Q: Which surface of the target does this nanobody cover? The target is small ribosomal subunit protein uS9 from Pirellulaceae.

Target sequence: MVAVKKDKINGDALGTGRRKSSVARVRVRAGSGKIVVNSKPMGEYFVNAQDQASIKQTLDAVGLNEQVDVLVRVSGGGMTGQSGAVRMGLARALVSYDESLHEPLRDGSYLTRDSRMKERKKPGLRGARRGVQFSKR

Starting nanobody: QVQLVESGGGLVQAGGSLRLSCAASGSTFRIFKMGWYRQAPGKERELVAAILIKSGNTYYADSVKGRFTISRDNAKNTVYLQMNSLKPEDTAVYYCAALAYGRRDAYWGQGTQVTVSS

Predicted starting complex, target first:
């Protein structure tokens, strides 16, 4: 069972994620798709496209790209560890945002650490990884 | 295998209202999100409104906030889009879409035309 946490003042959904020595504290609220990490836009903080995509894939799995704002405080470790921590913290914050997201996030293995699933990720997107929501088929 | 059938489109004067319906049938137990997209001639398909089926949490594009309301009838696996204060720029084909657990691609309806005349 994933604990549901809300900010007492603003009602933002909260989640904490860990990856090696990295810790991310993630806040989610209804919004327009802003992702801010340590007071910087995500693209300025995480310069590696793979790290950026990893975070966005979590939103893709539940179809919430452009529909929520995400605020992150992350520390420790290197950038790959930090992006992994953010991915997990975001998944947990999304469950706090709406408990009906628990099953799609669990089915996509977003609620467990990647090291426990090292061989491969469960499918969340088919084929090429392009922010496919409500597919353009 | 889910089928989505839209209805309720048509021609309406600016300032008028329409209510779109989208009925889901088939293996619907895994659907967790439904919504409406629209596509005007020469433009990309854009998200208009969405609803999470179990919680009822909603999203609206800025261009429709305050004018459009998405809602659901849980008993019939049906979502509605109430469109008020319609403008000519709302003219488009409106598509219903659904996301389901364990499937990457969304289900899409055939679309229903909405035309708003000035």
């Amino acid at each position: 069972m994933v604990a549901v946490k809300k900010d007492k003042i603003n009602g933002d959904a909260l989640g904490t994620g860990r990856r090696k020595s990295s810790v991310a504290r993630v806040r989610v609220r209804a919004g327009s798709g802003k992702i801010v990490v340590n007071s910087k836009p995500m693209g300025e903080y995480f310069v590696n496209a793979q790290d950026q995509a990893s975070i966005k894939q979590t939103l893709d799995a539940v179809g919430l790209n452009e529909q929520v704002d995400v605020l992150v405080r992350v520390s420790g470790g290197g950038m790959t560890g930090q992006s992994g921590a953010v991915r997990m913290g975001l998944a947990r914050a999304l469950v706090s945002y709406d408990e009906s997201l628990h099953e799609p996030l669990r089915d996509g293995s977003y609620l467990t650490r990647d090291s426990r699933m090292k061989e491969r990720k469960k499918p969340g997107l088919r084929g090429a990884r392009r922010g496919v929501q409500f597919s353009k088929r | 295998q889910v089928q989505l059938v839209e209805s309720g489109g048509g021609l309406v004067q600016a300032g008028g209202s329409l209510r779109l319906s989208c009925a889901a049938s088939g293996s619907t137990f895994r659907i967790f999100k439904m919504g409406w997209y629209r596509q005007a001639p020469g433009k990309e398909r854009e998200l208009v409104a969405a609803i999470l089926i179990k919680s009822g949490n909603t999203y609206y594009a800025d261009s429709v906030k305050g004018r459009f309301t998405i809602s659901r009838d849980n008993a019939k696996n049906t979502v509605y889009l109430q469109m008020n204060s319609l403008k000519p720029e709302d003219t488009a084909v409106y598509y219903c879409a659904a996301l389901a657990y364990g499937r990457r691609d969304a289900y899409w309806g055939q679309g229903t035309q909405v035309t708003v005349s000035s």

A: It covers two neighbouring stretches of the target, one around V62, G63 and Q67, the other from D98 to P104. Together they offer a nonpolar patch, V62, L101 and P104, with polar and acidic residues beside it. The starting binder also reaches P123, Q133 and F134 in the target's tail. Numbering is sequential along each chain and follows no antibody scheme. All structures and binding effects here are computed predictions, not measurements.

Q: Each step edits the best design so far, the parent. What's the likely effect of Y to F at position 59, in CDR2?

A: Likely a gain in binding. Y59 rests against target Q67 alone, whereas F59, with the binder in a shifted pose, also meets L64 and Y97. Removing the hydroxyl probably lets the ring settle among these less polar neighbours. This variant becomes the parent.

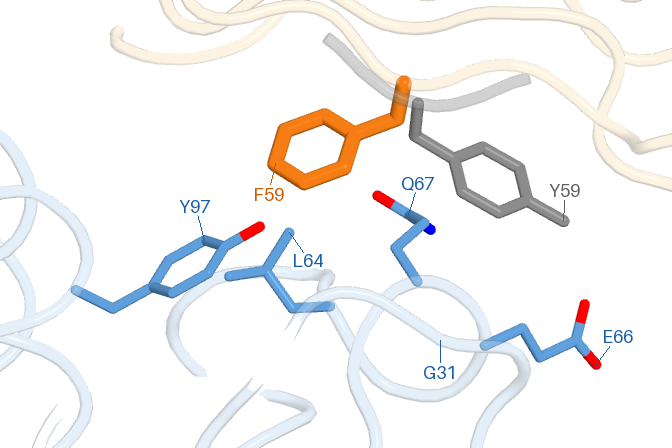
Y to F at position 59, with the old side chain gray, the new one orange, and target residues including L64, Q67 and Y97 blue. These views use one predicted model apiece and draw its polar contacts as dashes; the text goes by what most predictions agree on, which may be fewer bonds.

Q: Is the version with L to W at position 99, in CDR3, a better binder than the parent?

A: No, it's predicted to be a poorer one. In this parent, L99 only grazes target V62 and G63. The tryptophan lies against G63 and the pose moves, which suggests that the larger ring is hard to accommodate in this setting. The parent keeps L99.

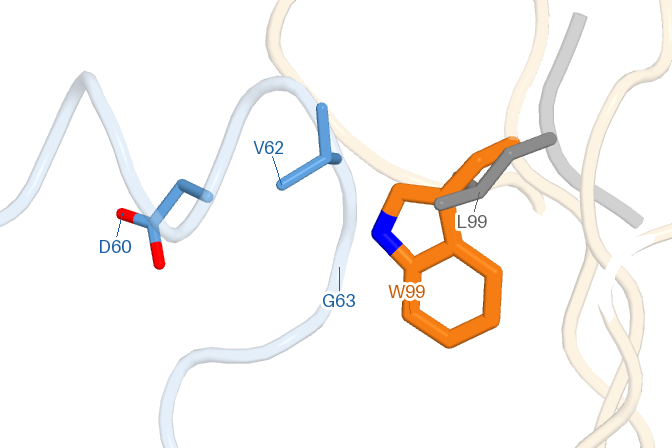
L to W at position 99, beside target D60, V62 and G63.

Q: Does Y to R at position 101, also in CDR3, reduce binding to the target?

A: No, it increases predicted binding. Y101 hydrogen-bonds to target E103 and lies against E103 and P104. As the pose adjusts, arginine stays against E103 and forms salt bridges with both E103 and D107. A long, positive side chain seems well suited to two acids one helical turn apart. The edit is carried forward.

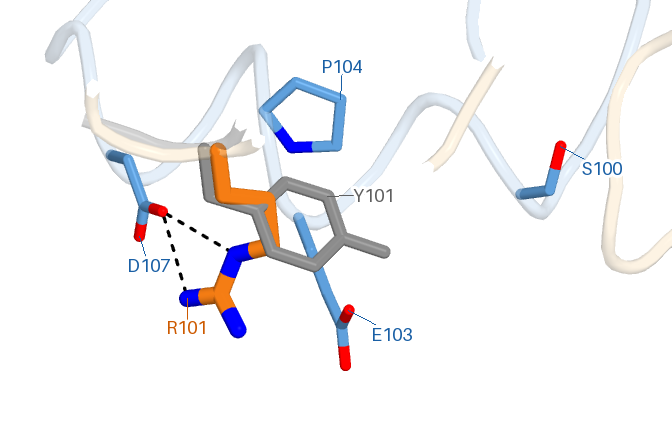
Y to R at position 101, with target S100, E103, P104 and D107.

Q: Does F to A at position 32, in CDR1, weaken or strengthen the association?

A: It's expected to weaken it greatly. F32 sits on target V62 and P104, and with alanine the binder has no reliable predicted placement. A methyl group presumably cannot span the nonpolar patch as the ring does. F32 stays.

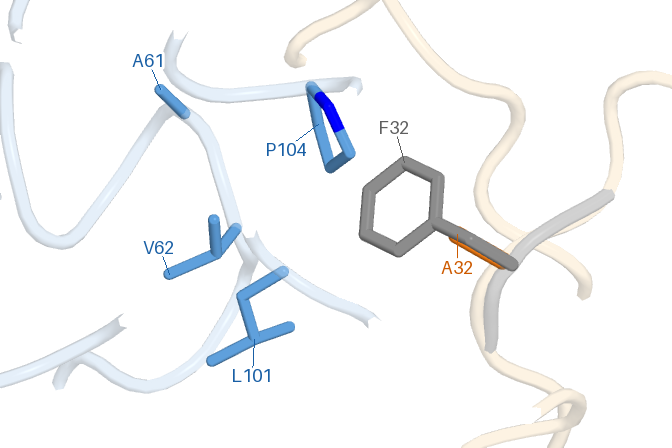
F to A at position 32, laid onto the parent's pose near target V62, L101 and P104.

Q: What's the likely effect of K to T at neighbouring position 33?

A: Likely a loss in binding. K33 hydrogen-bonds to target Q67 and to the backbone of G63. Threonine makes neither bond and only brushes V62, perhaps because its short, branched side chain cannot bring the hydroxyl to a partner. The parent is unchanged.

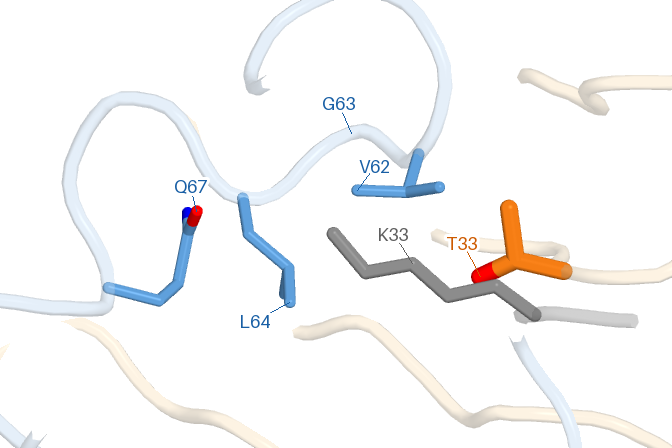
K to T at position 33, with target V62, G63, L64 and Q67.

Q: Does F to D at position 59 make a better binder than the parent?

A: No, a far poorer one, by prediction. F59 nestles against target L64, Q67 and Y97, while the aspartate variant cannot be placed with confidence. The probable cost is trading a broad ring for a small charged group that prefers water to this partly nonpolar surface. F59 is retained.

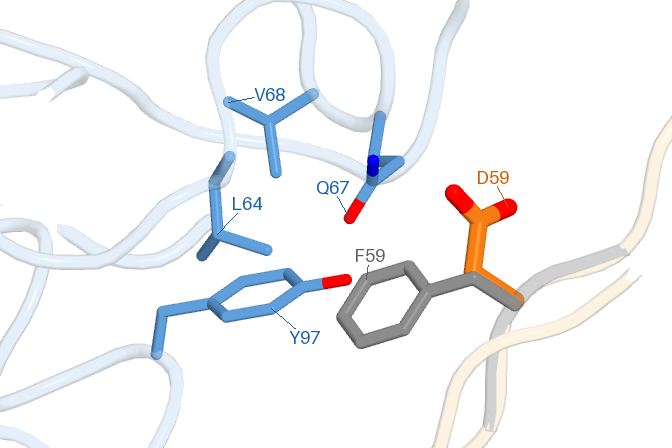
F to D at position 59, laid onto the parent's pose near target L64, Q67 and Y97.

Q: Does A to N at position 50, in CDR2, reduce binding?

A: Yes, it reduces computed binding. A50 has no consistent contact with the target, and asparagine gains only a glancing one with Q67. Meanwhile the pose shifts: binder K33 loses its hydrogen bond to Q67, and F59 comes away from target L64 and Y97. The added bulk appears to disturb more useful contacts than it makes, so alanine stays.

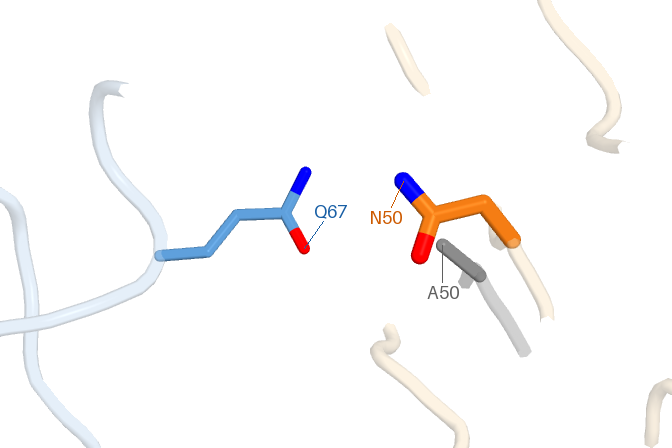
A to N at position 50, with target Q67.

Q: Does F to Y at position 32 weaken or strengthen the association?

A: It weakens it sharply in the prediction. Tyrosine keeps the ring's contacts with target V62 and P104 and adds L101, but the binder moves and its L52 loses contact with L101. A hydroxyl may be costly on this nonpolar patch, though the contacts alone don't explain so large a loss. The edit is dropped.

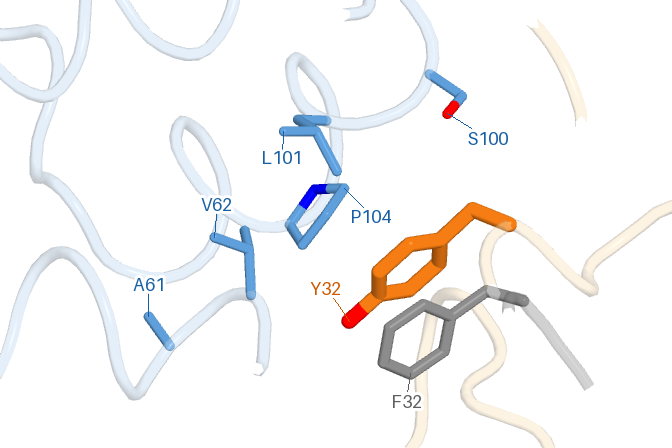
F to Y at position 32, among target residues including V62, L101 and P104.

Q: What's the likely effect of N to D at position 57, in CDR2?

A: Likely a large loss in binding. In this parent, N57 lightly touches target Y97 and D98; with aspartate, no dependable pose emerges. The two side chains are nearly the same shape, so repulsion between the new negative charge and D98 is a plausible cause. N57 remains.

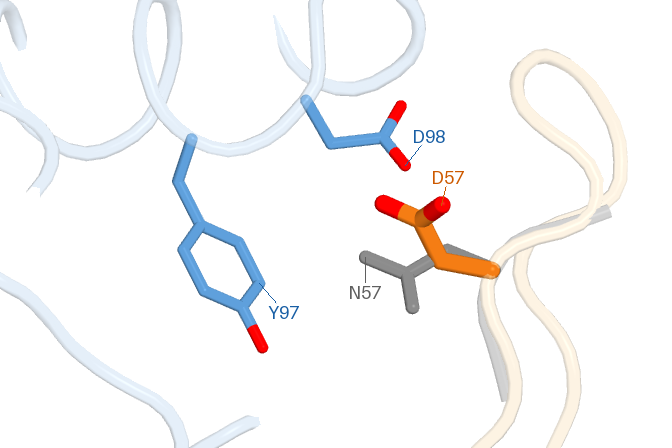
N to D at position 57, laid onto the parent's pose beside target Y97 and D98.

Q: Is the version with S to F at position 55, in the same loop, a better binder?

A: No, it's predicted to be much poorer. S55 hydrogen-bonds to target D98, and the variant's position on the target is uncertain. Phenylalanine cannot supply that bond, and its bulk may also fit badly beside the acid. The parent keeps serine.

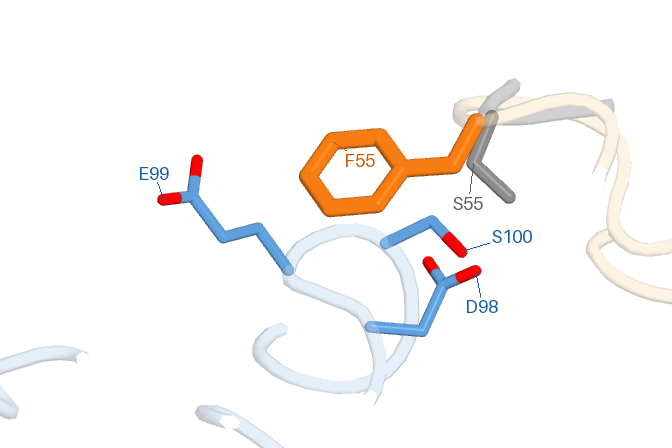
S to F at position 55, laid onto the parent's pose near target D98, E99 and S100.

Q: Does K to N at position 33 reduce binding?

A: No, it's expected to increase it. Lysine's hydrogen bonds to target G63 and Q67 give way to one between asparagine and the backbone of V62. The pose shifts, and binder L99 now rests properly on V62. Since threonine fares worse than lysine, shortening alone is an unlikely explanation; the amide seems to have suitable geometry for the target backbone. This step supplies the new parent.

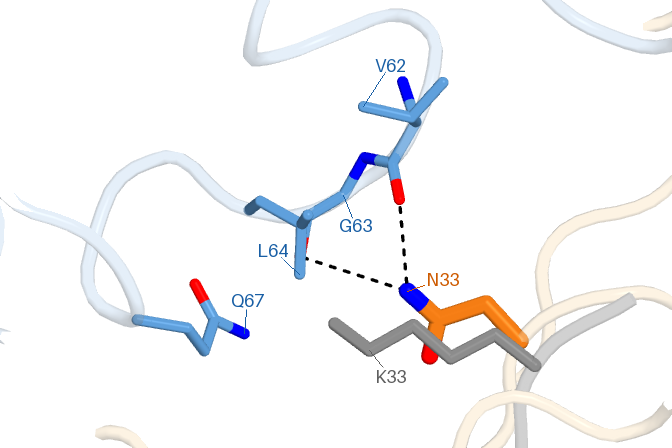
K to N at position 33, with target V62, G63, L64 and Q67.

Q: Does L to S at position 99 weaken or strengthen the association?

A: It greatly weakens the modelled association. Leucine lies against target V62, whereas serine makes no lasting contact with the target. That suggests this position needs enough nonpolar bulk to reach the valine. Serine is not kept.

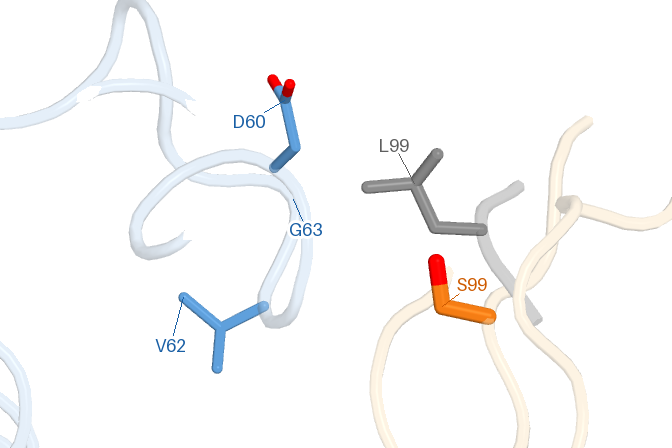
L to S at position 99, with target D60, V62 and G63.

Q: What's the likely effect of L to W at position 99 on the present parent?

A: Likely a gain in binding. Where leucine meets only target V62, tryptophan covers V62 and G63 and hydrogen-bonds to the backbone of D60. Elsewhere, binder F32 gains contact with target L101, and framework residue Y37 gains a hydrogen bond to target Q67.

The same edit loses in the second step, but the parent has since acquired R101 and N33. Their pose changes may make room for the ring. N33 is the natural suspect because it alters how position 99 meets the target, although no variant separates the two. W99 is carried forward.

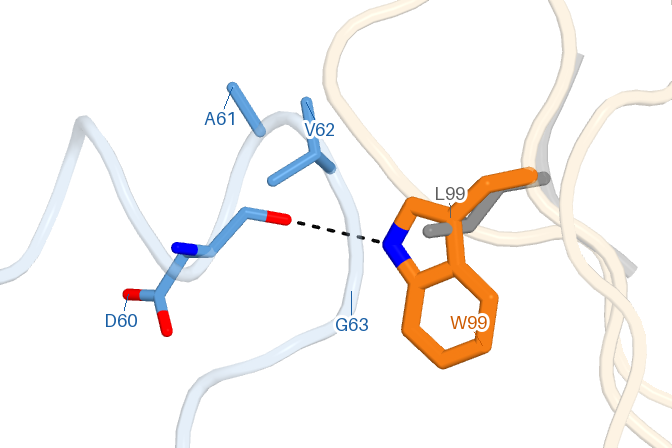
L to W at position 99, with target D60, A61, V62 and G63.

Q: Does F to P at position 32 give a better binder than this parent?

A: No, predicted binding is far poorer. F32 now spans target V62, L101 and P104, and the proline variant has no trustworthy pose. Proline removes the aromatic surface and may also distort CDR1. Phenylalanine stays.

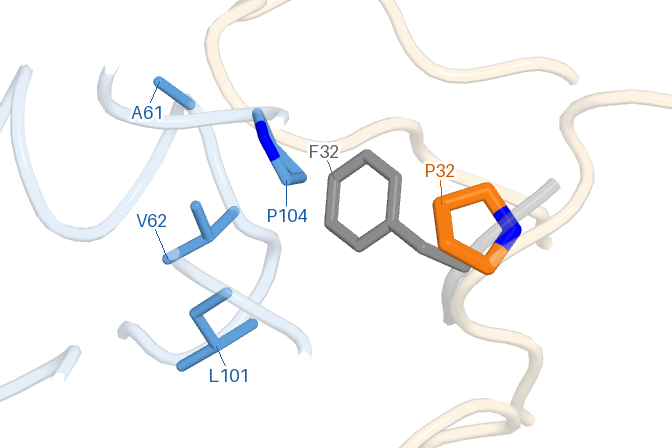
F to P at position 32, laid onto the parent's pose near target V62, L101 and P104.

Q: Does S to G at position 55 reduce binding?

A: Yes, it's predicted to reduce it severely. Glycine lacks the hydroxyl that bonds to target D98, and the binder's placement becomes unreliable. With both a tiny and a bulky replacement faring badly, the lost hydrogen bond is the simplest shared explanation. S55 is retained.

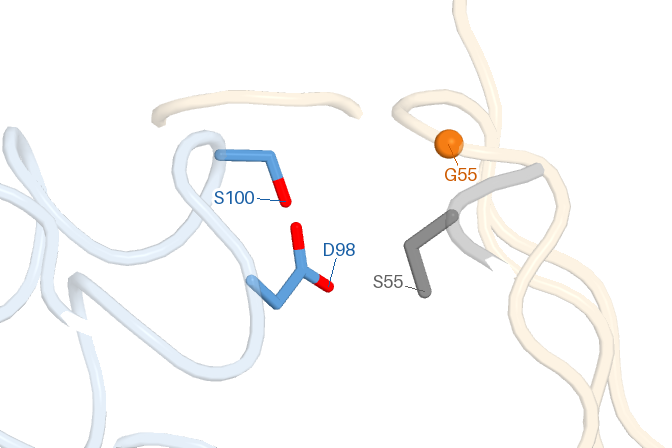
S to G at position 55, with target D98 and S100.

Q: Does K to G at position 54, in CDR2, weaken or strengthen the association?

A: It's expected to weaken it a great deal. K54 lies along target S100, and no convincing pose is found with glycine. The edit removes that side chain, takes a positive charge from an acidic neighbourhood and may loosen the loop; any of these could contribute. The parent keeps lysine.

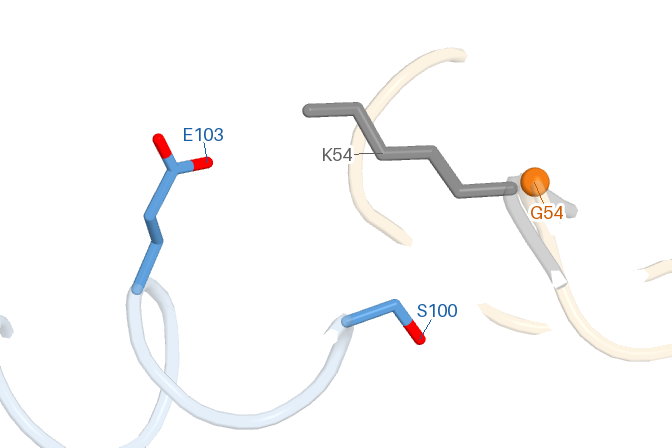
K to G at position 54, laid onto the parent's pose near target S100 and E103.

Q: What's the likely effect of K to T at position 54?

A: Likely a large loss in binding. Lysine's contact with target S100 has no clear counterpart, since this variant cannot be placed reliably either. Threonine is much less flexible than glycine, so loop looseness is unlikely to explain both results. Lysine's reach, its charge or both probably matter, and it stays.

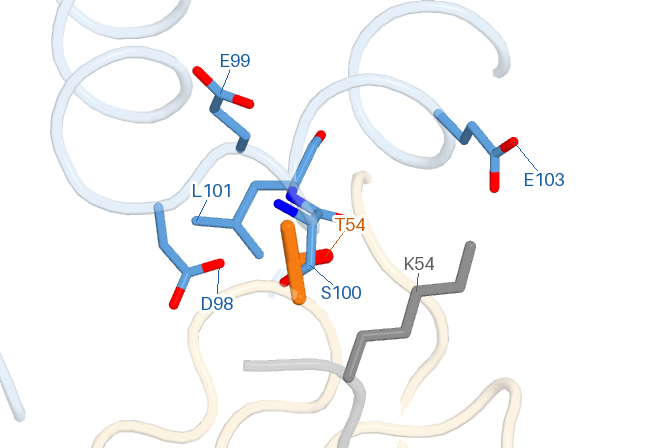
K to T at position 54, laid onto the parent's pose near target D98, E99, S100 and E103.

Q: Which design comes out best overall?

A: The one combining Y to F at position 59, Y to R at position 101, K to N at position 33 and L to W at position 99. It is predicted to bind far better than the starting nanobody, and its interface is modelled with confidence.

Final sequence: QVQLVESGGGLVQAGGSLRLSCAASGSTFRIFNMGWYRQAPGKERELVAAILIKSGNTFYADSVKGRFTISRDNAKNTVYLQMNSLKPEDTAVYYCAAWARGRRDAYWGQGTQVTVSS

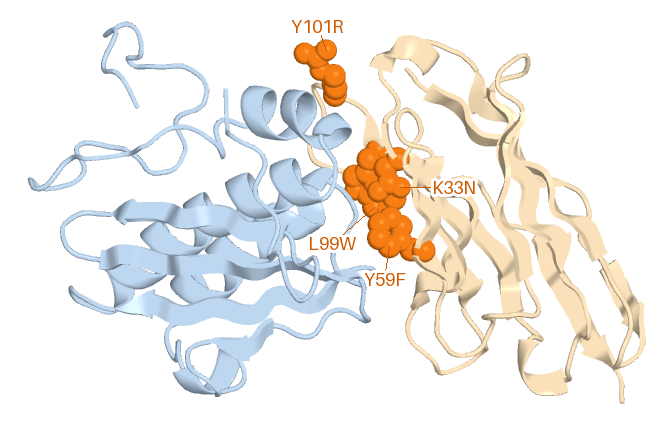
The whole final complex, with the target pale blue, the binder pale orange and the side chains that differ from the start as orange spheres.

Q: What does this target want from a binder?

A: The predictions favor three aromatic side chains on its less polar surfaces. Binder F32 covers V62, L101 and P104, and F59 meets L64, Q67 and Y97; at both positions, phenylalanine does better than tyrosine. W99 covers V62 and G63 and bonds to the D60 backbone, but is favored only in the parent that already has N33 and R101.

Around these, they favor well-matched polar groups. In the final design, binder N33 bonds to the backbone of V62 and G63, S55 and N57 bond to D98, and K54 lies along S100. R101 pairs with E103 and D107, despite the target's positive R106 nearby. Binder Y37, L47 and L52 also make contacts, though no step tests them.

The things to avoid are removing the rings at 32 or 59, placing an acid at 57 beside target D98, giving up serine's hydroxyl at 55 and trading lysine at 54 for a short, neutral residue. Threonine at 33, asparagine at 50 and serine at 99 also lower predicted binding.